# A nanobody against a DUF7768 domain

A glutamate on one of the target's helices distinguished this site, presenting a negative charge among valine and isoleucine side chains. The target was a DUF7768 domain-containing protein from Bacillota, and the binder was a nanobody. All structures and binding effects described here were predicted by computation, and none was measured.

Target sequence: MKKAYICSPYRAESEKEMKRNLEYARELTRKALEDGMAPVTPHLYMTQCLNEEDPWEREIGLKAGLELLKGCDFLMVGIRYGISEGMNKEIVAAEVVGLDVVNADKLHYKLKDEKLRGSV

Starting nanobody: EVQLVESGGGLVQPGGSLRLSCAASGYTFSFIPKGWYRQAPGKGREFVAAIAGDGTTAYADSVKGRFTISRDNSKNTVYLQMNSLRAEDTAVYYCAARDIDLGGRKYWGQGTQVTVSS

Here is the predicted structure of the unmutated complex.
């Protein structure tokens, strides 16, 4: 079973945007499960355990997330709401470790369409 | 289709500096991470530096503090400033770009030779 790191926005300035981002993260996590993958979605739980406003706690969360990313087989990027600062750090980290990166959005489900697939 | 063209390689003495450029042509995306990789003779290709669309950077430990990646989005160009060069930096340097909108495919340039030798 392949492990997929779920990369989507989580930090927001409003509670409404935060709820939107968490819902999207759940949606992407569900999609990975339905596709027979093991999703790793740290921003679904670490943000409940750490204070994002504390620079030390934010650093701890970012470092922990990057360690989990290294253990994954690929990065699933959800770009529906753009690419946030945290997402850019994860995308660059995937380049550092050499992970495959795929677009996780529903319109690109099964990006293994034989004519347009690009990840390998 | 994206094409990447590297330039700026050459021969330099230890402790010297070089600046590599990578110009992209075709449709270029501000969200595409771009990066530099290198391959020494007899070795695999290794990561050197990457820059994301928002300017977020990362570096291999072996080059931190000596190399700086930067970009000029108006010219679709990524640069690698290499200072304090060492013999172990000798390699073919490749520019790469990842197109996240098209499923995450990585595109490579042809490479430019950097030789650090007395």
């Amino acid at each position: 079973m392949k492990k997929a790191y779920i990369c989507s926005p989580y930090r927001a300035e409003s509670e409404k945007e935060m709820k939107r981002n968490l819902e999207y993260a759940r949606e992407l996590t569900r999609k990975a499960l339905e596709d027979g993958m093991a999703p790793v979605t740290p921003h679904l739980y670490m943000t409940q355990c750490l204070n994002e406003e504390d620079p030390w706690e934010r650093e701890i969360g970012l470092k922990a997330g990057l360690e989990l990313l290294k253990g994954c087989d690929f990065l699933m990027v959800g770009i529906r709401y753009g690419i946030s600062e945290g997402m850019n750090k994860e995308i660059v980290a995937a380049e550092v470790v050499g992970l495959d990166v795929v677009n996780a959005d529903k319109l690109h489900y099964k990006l293994k369409d034989e004519k347009l697939r690009g990840s390998v | 289709e994206v094409q990447l063209v590297e330039s700026g390689g050459g021969l330099v003495q230890p402790g010297g500096s070089l600046r590599l450029s990578c110009a992209a042509s075709g449709y270029t995306f501000s969200f595409i991470p771009k990066g530099w990789y290198r391959q020494a003779p007899g070795k695999g290709r290794e990561f050197v530096a990457a820059i994301a669309g928002d300017g977020t950077t990362a570096y291999a430990d072996s080059v931190k503090g000596r190399f700086t990646i930067s970009r000029d989005n108006s010219k679709n160009t990524v640069y690698l400033q290499m200072n304090s060069l060492r013999a172990e930096d000798t390699a073919v340097y490749y520019c790469a770009a990842r197109d996240i909108d098209l499923g995450g495919r990585k595109y490579w340039g042809q490479g430019t030779q950097v030789t650090v030798s007395s």

Numbering ran sequentially along each chain, without an antibody scheme. In the starting model, the target's Glu95 formed salt bridges with the binder's Arg98 and Lys106 and a hydrogen bond with its Tyr37. The binder's CDR2 loop lay against the helix at Asn88, Lys89 and Val92, while CDR3 reached toward the strand from Val101 to Asn103.

Each trial mutated the running best, initially the starting nanobody, and was compared with it. Mutated residues always belonged to the binder, and the residues they touched to the target.

## The helix face and the neighbouring strand

Trial 1 changed alanine 52 to leucine and aspartate 101 to arginine. Ala52 had rested against the target's Asn88, and Asp101 had grazed Ile79 and Asn103. The predicted change in binding was a large decrease. No reliable pose emerged, so new contacts could not be assigned. Leucine may have crowded the helix, although the charge reversal at position 101 could also have been responsible.

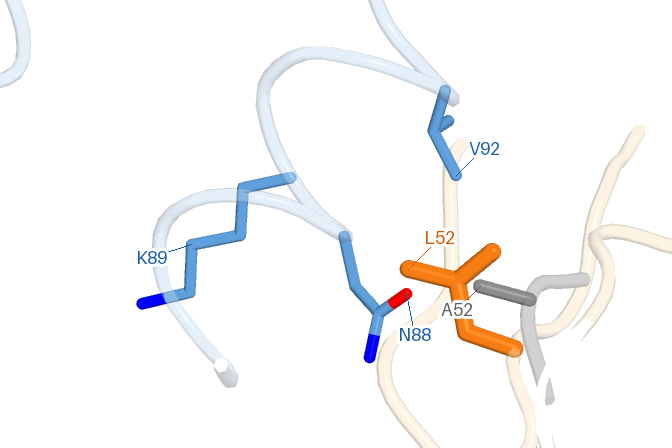
Alanine 52 to leucine near Asn88, Lys89 and Val92, with the old side chain gray, the new one orange and target residues blue. Only one of the repeated predictions is pictured each time, with dashes for its possible hydrogen bonds; the text counts only contacts that most of the models share.

Trial 2 changed glycine 103 to leucine, at a CDR3 position that had skimmed the target's strand from Val101 to Asn103. The mutation was classified as neutral for predicted affinity and was not retained. Leucine packed against the target's Lys106, but the binder's Arg98 lost a hydrogen bond to the Leu99 backbone, possibly offsetting that gain.

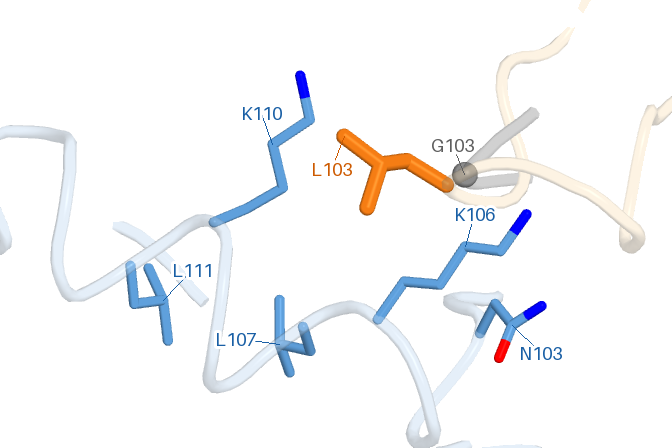
Glycine 103 to leucine, with the target's Asn103, Lys106 and Leu107.

Trial 3 combined arginine 98 to lysine with aspartate 101 to phenylalanine. Besides pairing with Glu95, Arg98 had bonded to the target's Leu99 backbone and packed on Val101, while Asp101 had lightly touched Ile79 and Asn103. Introduced into this binder, the pair was a large predicted setback, and the complex could not be modelled confidently. Lysine preserved the charge but lacked arginine's reach and flat guanidinium group, a possible explanation that could not be separated from the added phenylalanine.

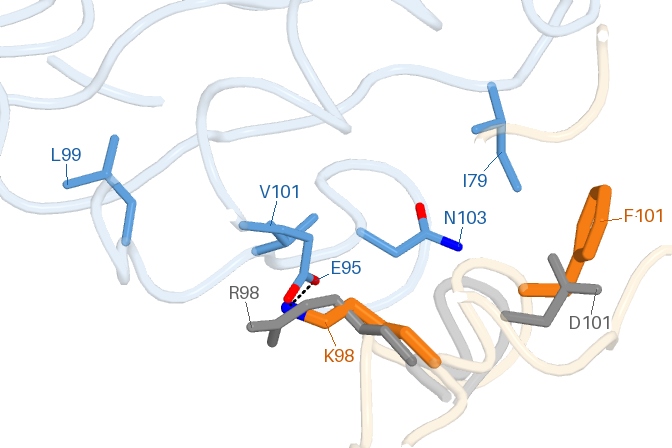
Arginine 98 to lysine and aspartate 101 to phenylalanine, with the target's Ile79, Glu95, Leu99, Val101 and Asn103.

Trial 4 changed threonine 56 to phenylalanine and glycine 104 to asparagine. Thr56 had lain against Asn88, Lys89 and Val92, and Gly104 had brushed Val101. The mutations were predicted to leave binding essentially unchanged and were dropped. Phe56 kept the Lys89 and Val92 contacts, while Asn104 lay along the strand and bonded to the target's Asn103 backbone. The binder's Pro33 reached Val92, but its Phe47 left Glu95, Ile100 left Ile91, and Arg98 lost the Leu99 bond. Gains and losses apparently balanced.

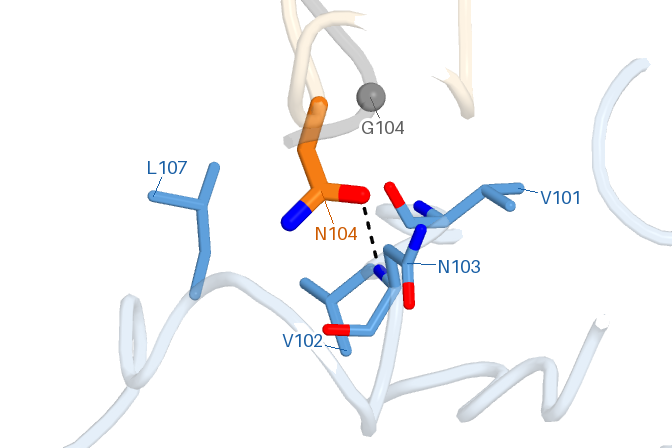
Glycine 104 to asparagine, with the target's Val101, Val102, Asn103 and Leu107.

Trial 5 changed leucine 102, which had no consistent target contact, to tryptophan. The computed change in binding was negligible, and leucine stayed. Tryptophan only grazed the target's Lys106, and the bond from the binder's Arg98 to Leu99 disappeared. The larger ring probably found too little surface to bury.

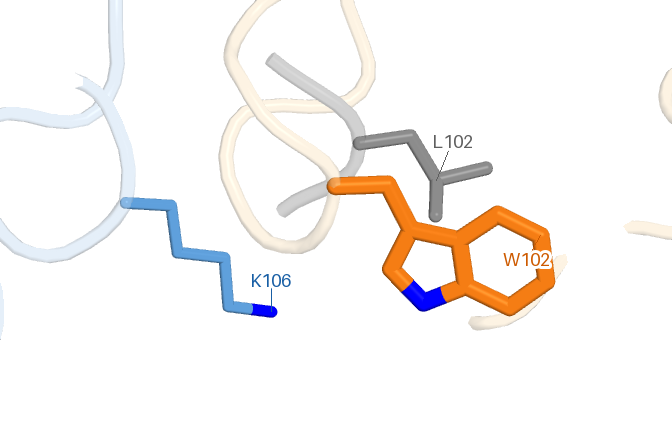
Leucine 102 to tryptophan, with the target's Lys106.

## The CDR loops around Asn88 and Glu95

Trial 6 changed glycine 53 to serine and arginine 98 to leucine. Gly53 had skimmed Asn88, and Arg98 had engaged Glu95, Leu99 and Val101. The variant was classified as affinity-reducing in the prediction and gave no dependable pose. Leucine could not form a salt bridge, making it the likelier cause, although serine was not tested alone.

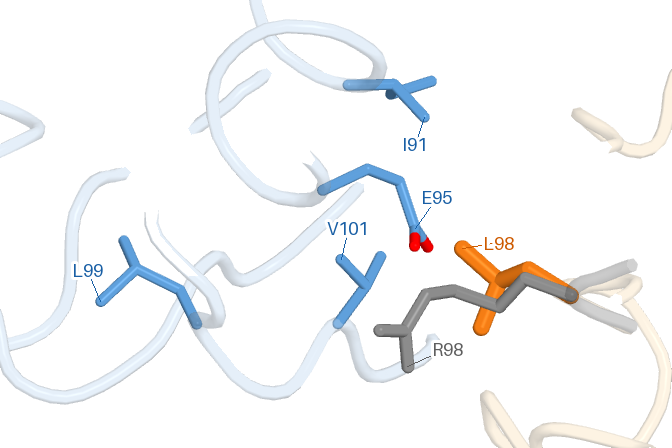
Arginine 98 to leucine, with the target's Ile91, Glu95, Leu99 and Val101.

Trial 7 paired phenylalanine 31 to methionine with alanine 52 to isoleucine. Phe31 had packed against Ile83, and Ala52 against Asn88. In this binder, the combination was a major setback for predicted binding, and its placement on the target was uncertain. Together with trial 1, this suggested little room at position 52, although loss of the aromatic ring may have contributed.

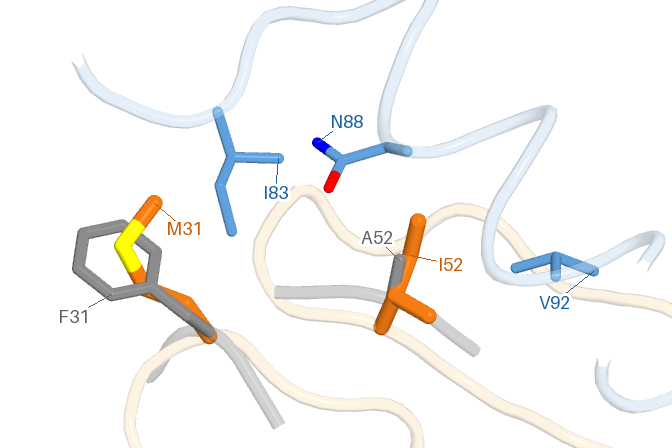
Alanine 52 to isoleucine and phenylalanine 31 to methionine, with the target's Ile83, Asn88 and Val92.

Trial 8 changed arginine 98 to tyrosine and glycine 103 to tryptophan. The arginine had contacted Glu95, Leu99 and Val101, and the glycine had lain loosely beside the strand. These mutations were predicted to hurt binding severely, and no trustworthy complex was obtained. Removing a charged partner of Glu95 was a plausible cause, as was fitting two bulky rings into CDR3.

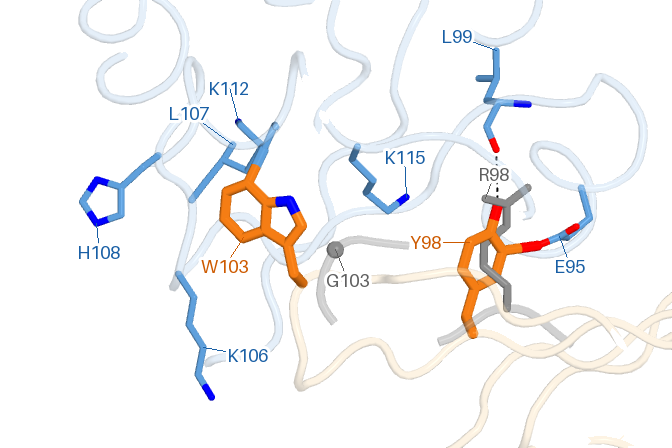
Glycine 103 to tryptophan and arginine 98 to tyrosine, with target residues including Glu95, Leu99, Lys106 and Leu107.

Trial 9 changed threonine 56 to glutamine and aspartate 101 to asparagine. Thr56 had covered Asn88, Lys89 and Val92, whereas Asp101 had only brushed Ile79 and Asn103. Predicted binding showed no appreciable change, and neither mutation was kept. Gln56 bonded to the target's Glu85 backbone and retained Lys89 but gave up Asn88 and Val92, apparently an even exchange. Asn101 made the same faint contacts as aspartate, and the binder's Arg98 again lost its Leu99 bond.

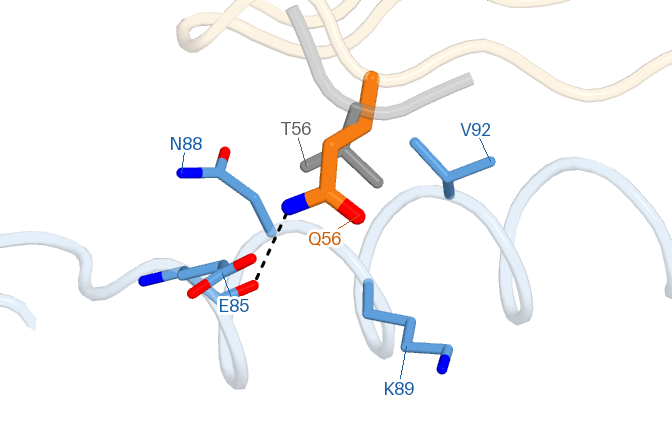
Threonine 56 to glutamine, with the target's Glu85, Asn88, Lys89 and Val92.

Trial 10 changed isoleucine 32 to phenylalanine, at a CDR1 position without persistent target contact. The mutation was classified as enhancing predicted affinity and entered the running best. Phenylalanine made no lasting contact either, while the binder's Thr56 left Asn88 and its Arg98 lost the Leu99 bond. The contacts did not explain the gain, which may have reflected better support for the loop.

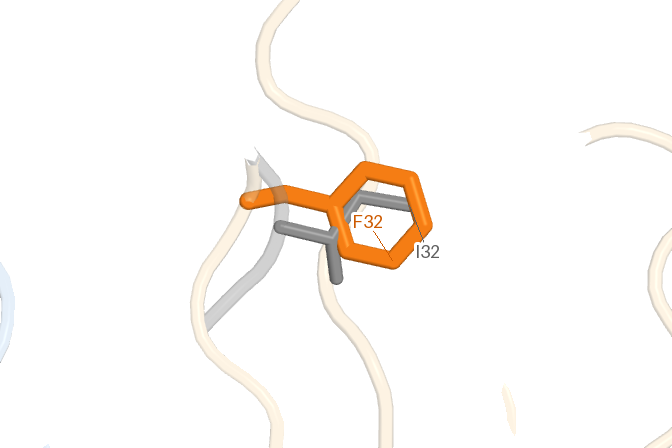
Isoleucine 32 to phenylalanine, with no target residue near enough to be drawn.

Trial 11 changed glycine 53 to lysine and aspartate 54 to asparagine. Gly53 had grazed Asn88, and Asp54 had both packed against it and hydrogen-bonded to it. Introduced into the running best, the pair improved predicted binding and was carried forward. Lys53 barely reached Asn88, and Asn54 kept the packing without the bond. The binder's Gly103 gained a backbone-to-backbone hydrogen bond with the target's Asn103. A more positive CDR2 may have suited the target's nearby Glu85, although no salt bridge appeared and neither mutation was isolated.

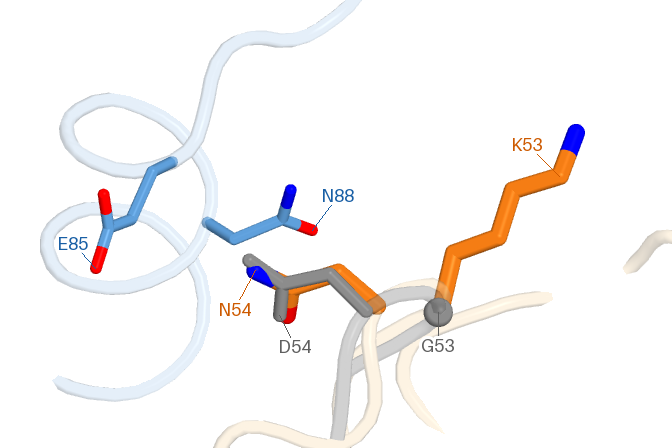
Aspartate 54 to asparagine and glycine 53 to lysine, with the target's Glu85 and Asn88.

## CDR3 and the flanking contacts

Trial 12 combined arginine 98 to tyrosine with lysine 106 to histidine. Both original residues had formed salt bridges with Glu95, and Arg98 had also rested on Val101. The combination was expected to hurt binding greatly and yielded no reliable pose. Since histidine is mostly uncharged at neutral pH, Glu95 was probably left without a compensating charge.

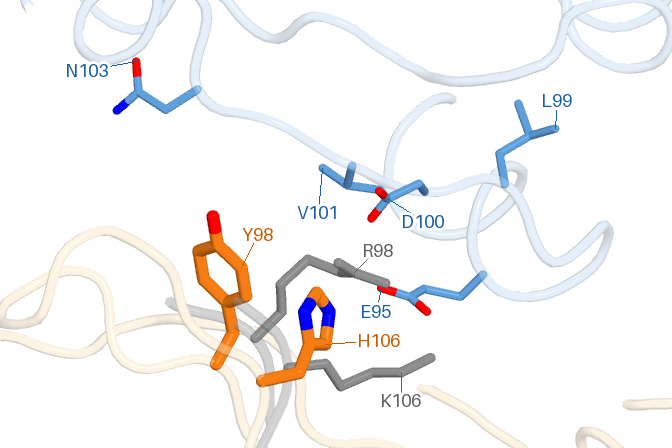
Arginine 98 to tyrosine and lysine 106 to histidine, overlaid on the earlier design's pose, with the target's Glu95, Leu99 and Val101.

Trial 13 changed arginine 98 to glycine and glycine 104 to serine. Arg98 had engaged Glu95 and Val101, while Gly104 had skimmed Val101 and Asn103. The computed effect on binding was a large decrease, with no convincing pose. Every replacement of Arg98, including lysine, had now accompanied a loss. This implicated arginine's shape as well as its charge, although a second mutation was always present.

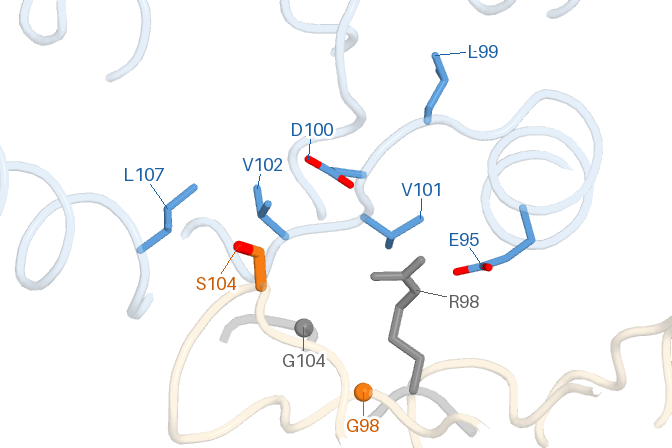
Glycine 104 to serine and arginine 98 to glycine, with the target's Glu95, Leu99, Val101 and Val102.

Trial 14 changed phenylalanine 29 to serine and glycine 103 to asparagine. Phe29 had made no regular contact, and Gly103 had shared a backbone hydrogen bond with the target's Asn103. The prediction classified the variant as affinity-enhancing, and it became the running best. Ser29 remained clear of the target, and the new asparagine only brushed the strand, without glycine's bond. These contacts accounted for neither the improvement nor which mutation produced it.

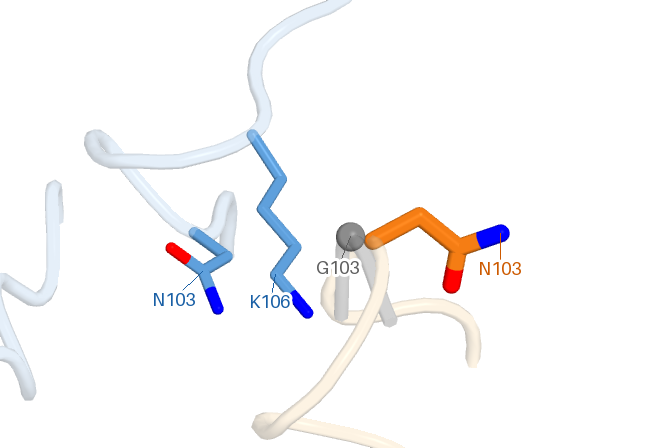
Glycine 103 to asparagine, with the target's Asn103 and Lys106.

Trial 15 changed proline 33 to threonine and lysine 53 to arginine. Pro33 had packed on Ile91 and Glu95, and Lys53 had grazed Asn88. In this binder, the pair was neutral for modelled binding and was set aside. Thr33 hydrogen-bonded to Glu95 but left Ile91, and Arg53 brushed Ile83 and Asn88. The binder's Phe32 gained Val77, Ile83 and Ile91, while its Ile100 lost Val77 and Ile91 and its Asp101 lost a backbone bond to Asn103. CDR1 seemed to take over hydrophobic surface from CDR3 without net benefit.

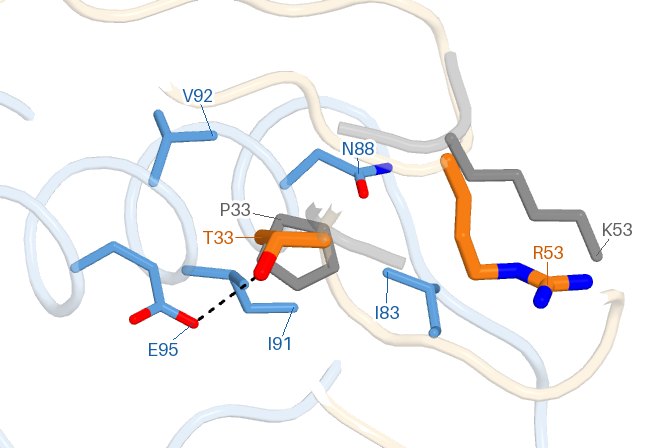
Proline 33 to threonine and lysine 53 to arginine, with the target's Ile83, Asn88, Ile91, Val92 and Glu95.

Trial 16 changed threonine 57 to leucine and alanine 58 to valine. Thr57 had lightly touched Val92, and Ala58 had packed against it. The mutations were predicted to hurt binding substantially and were discarded. Val58 still met Val92, but Leu57 had no stable contact. The binder's Tyr37 gained a bond to the Glu95 backbone, whereas its Phe47, Ala52 and Thr56 stopped packing on Glu95, Asn88 and Lys89, respectively. The added bulk may have pushed CDR2 away from the helix.

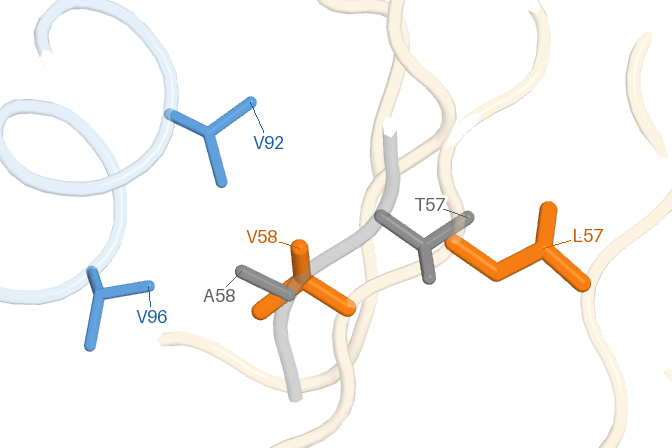
Alanine 58 to valine and threonine 57 to leucine, with the target's Val92 and Val96.

## The whole interface

The best design came from trial 14. It carried phenylalanine 29 to serine, isoleucine 32 to phenylalanine, glycine 53 to lysine, aspartate 54 to asparagine and glycine 103 to asparagine. It was predicted to bind far better than the starting nanobody, with a confidently modelled interface.

Final nanobody: EVQLVESGGGLVQPGGSLRLSCAASGYTSSFFPKGWYRQAPGKGREFVAAIAKNGTTAYADSVKGRFTISRDNSKNTVYLQMNSLRAEDTAVYYCAARDIDLNGRKYWGQGTQVTVSS

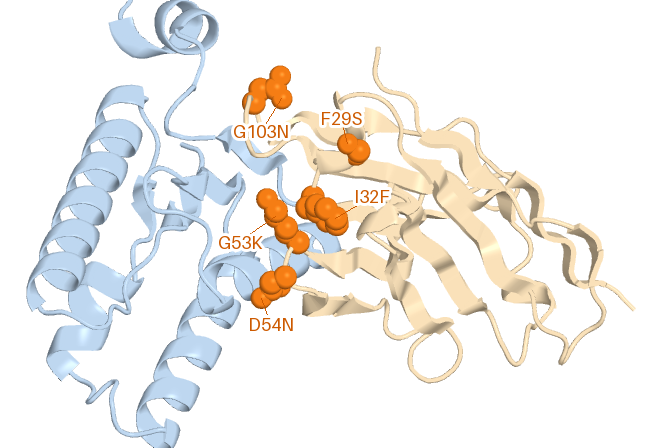
The final complex, with the target pale blue, the binder pale orange and side chains differing from the start as orange spheres.

The predictions favored surrounding the target's Glu95 with the binder's Arg98, Lys106 and hydrogen-bonding Tyr37. Nonpolar contacts completed this core, with Pro33 on Ile91, Phe47 on Val96 and Ile100 on Val77 and Ile91. The backbone of binder residues 100 and 101 hydrogen-bonded to the target's Asn103.

Along the helix, the predictions favored alanines at binder positions 52 and 58, facing Asn88 and Val92, while position 56 accepted larger side chains without benefit. The gains came at the margins, from an aromatic residue at 32, lysine and asparagine together at 53 and 54, and small polar residues together at 29 and 103. The changes to avoid, all tested only in pairs, were replacing Arg98, stripping positive charge from around Glu95, and adding bulk at positions 52, 57, 58 or 101.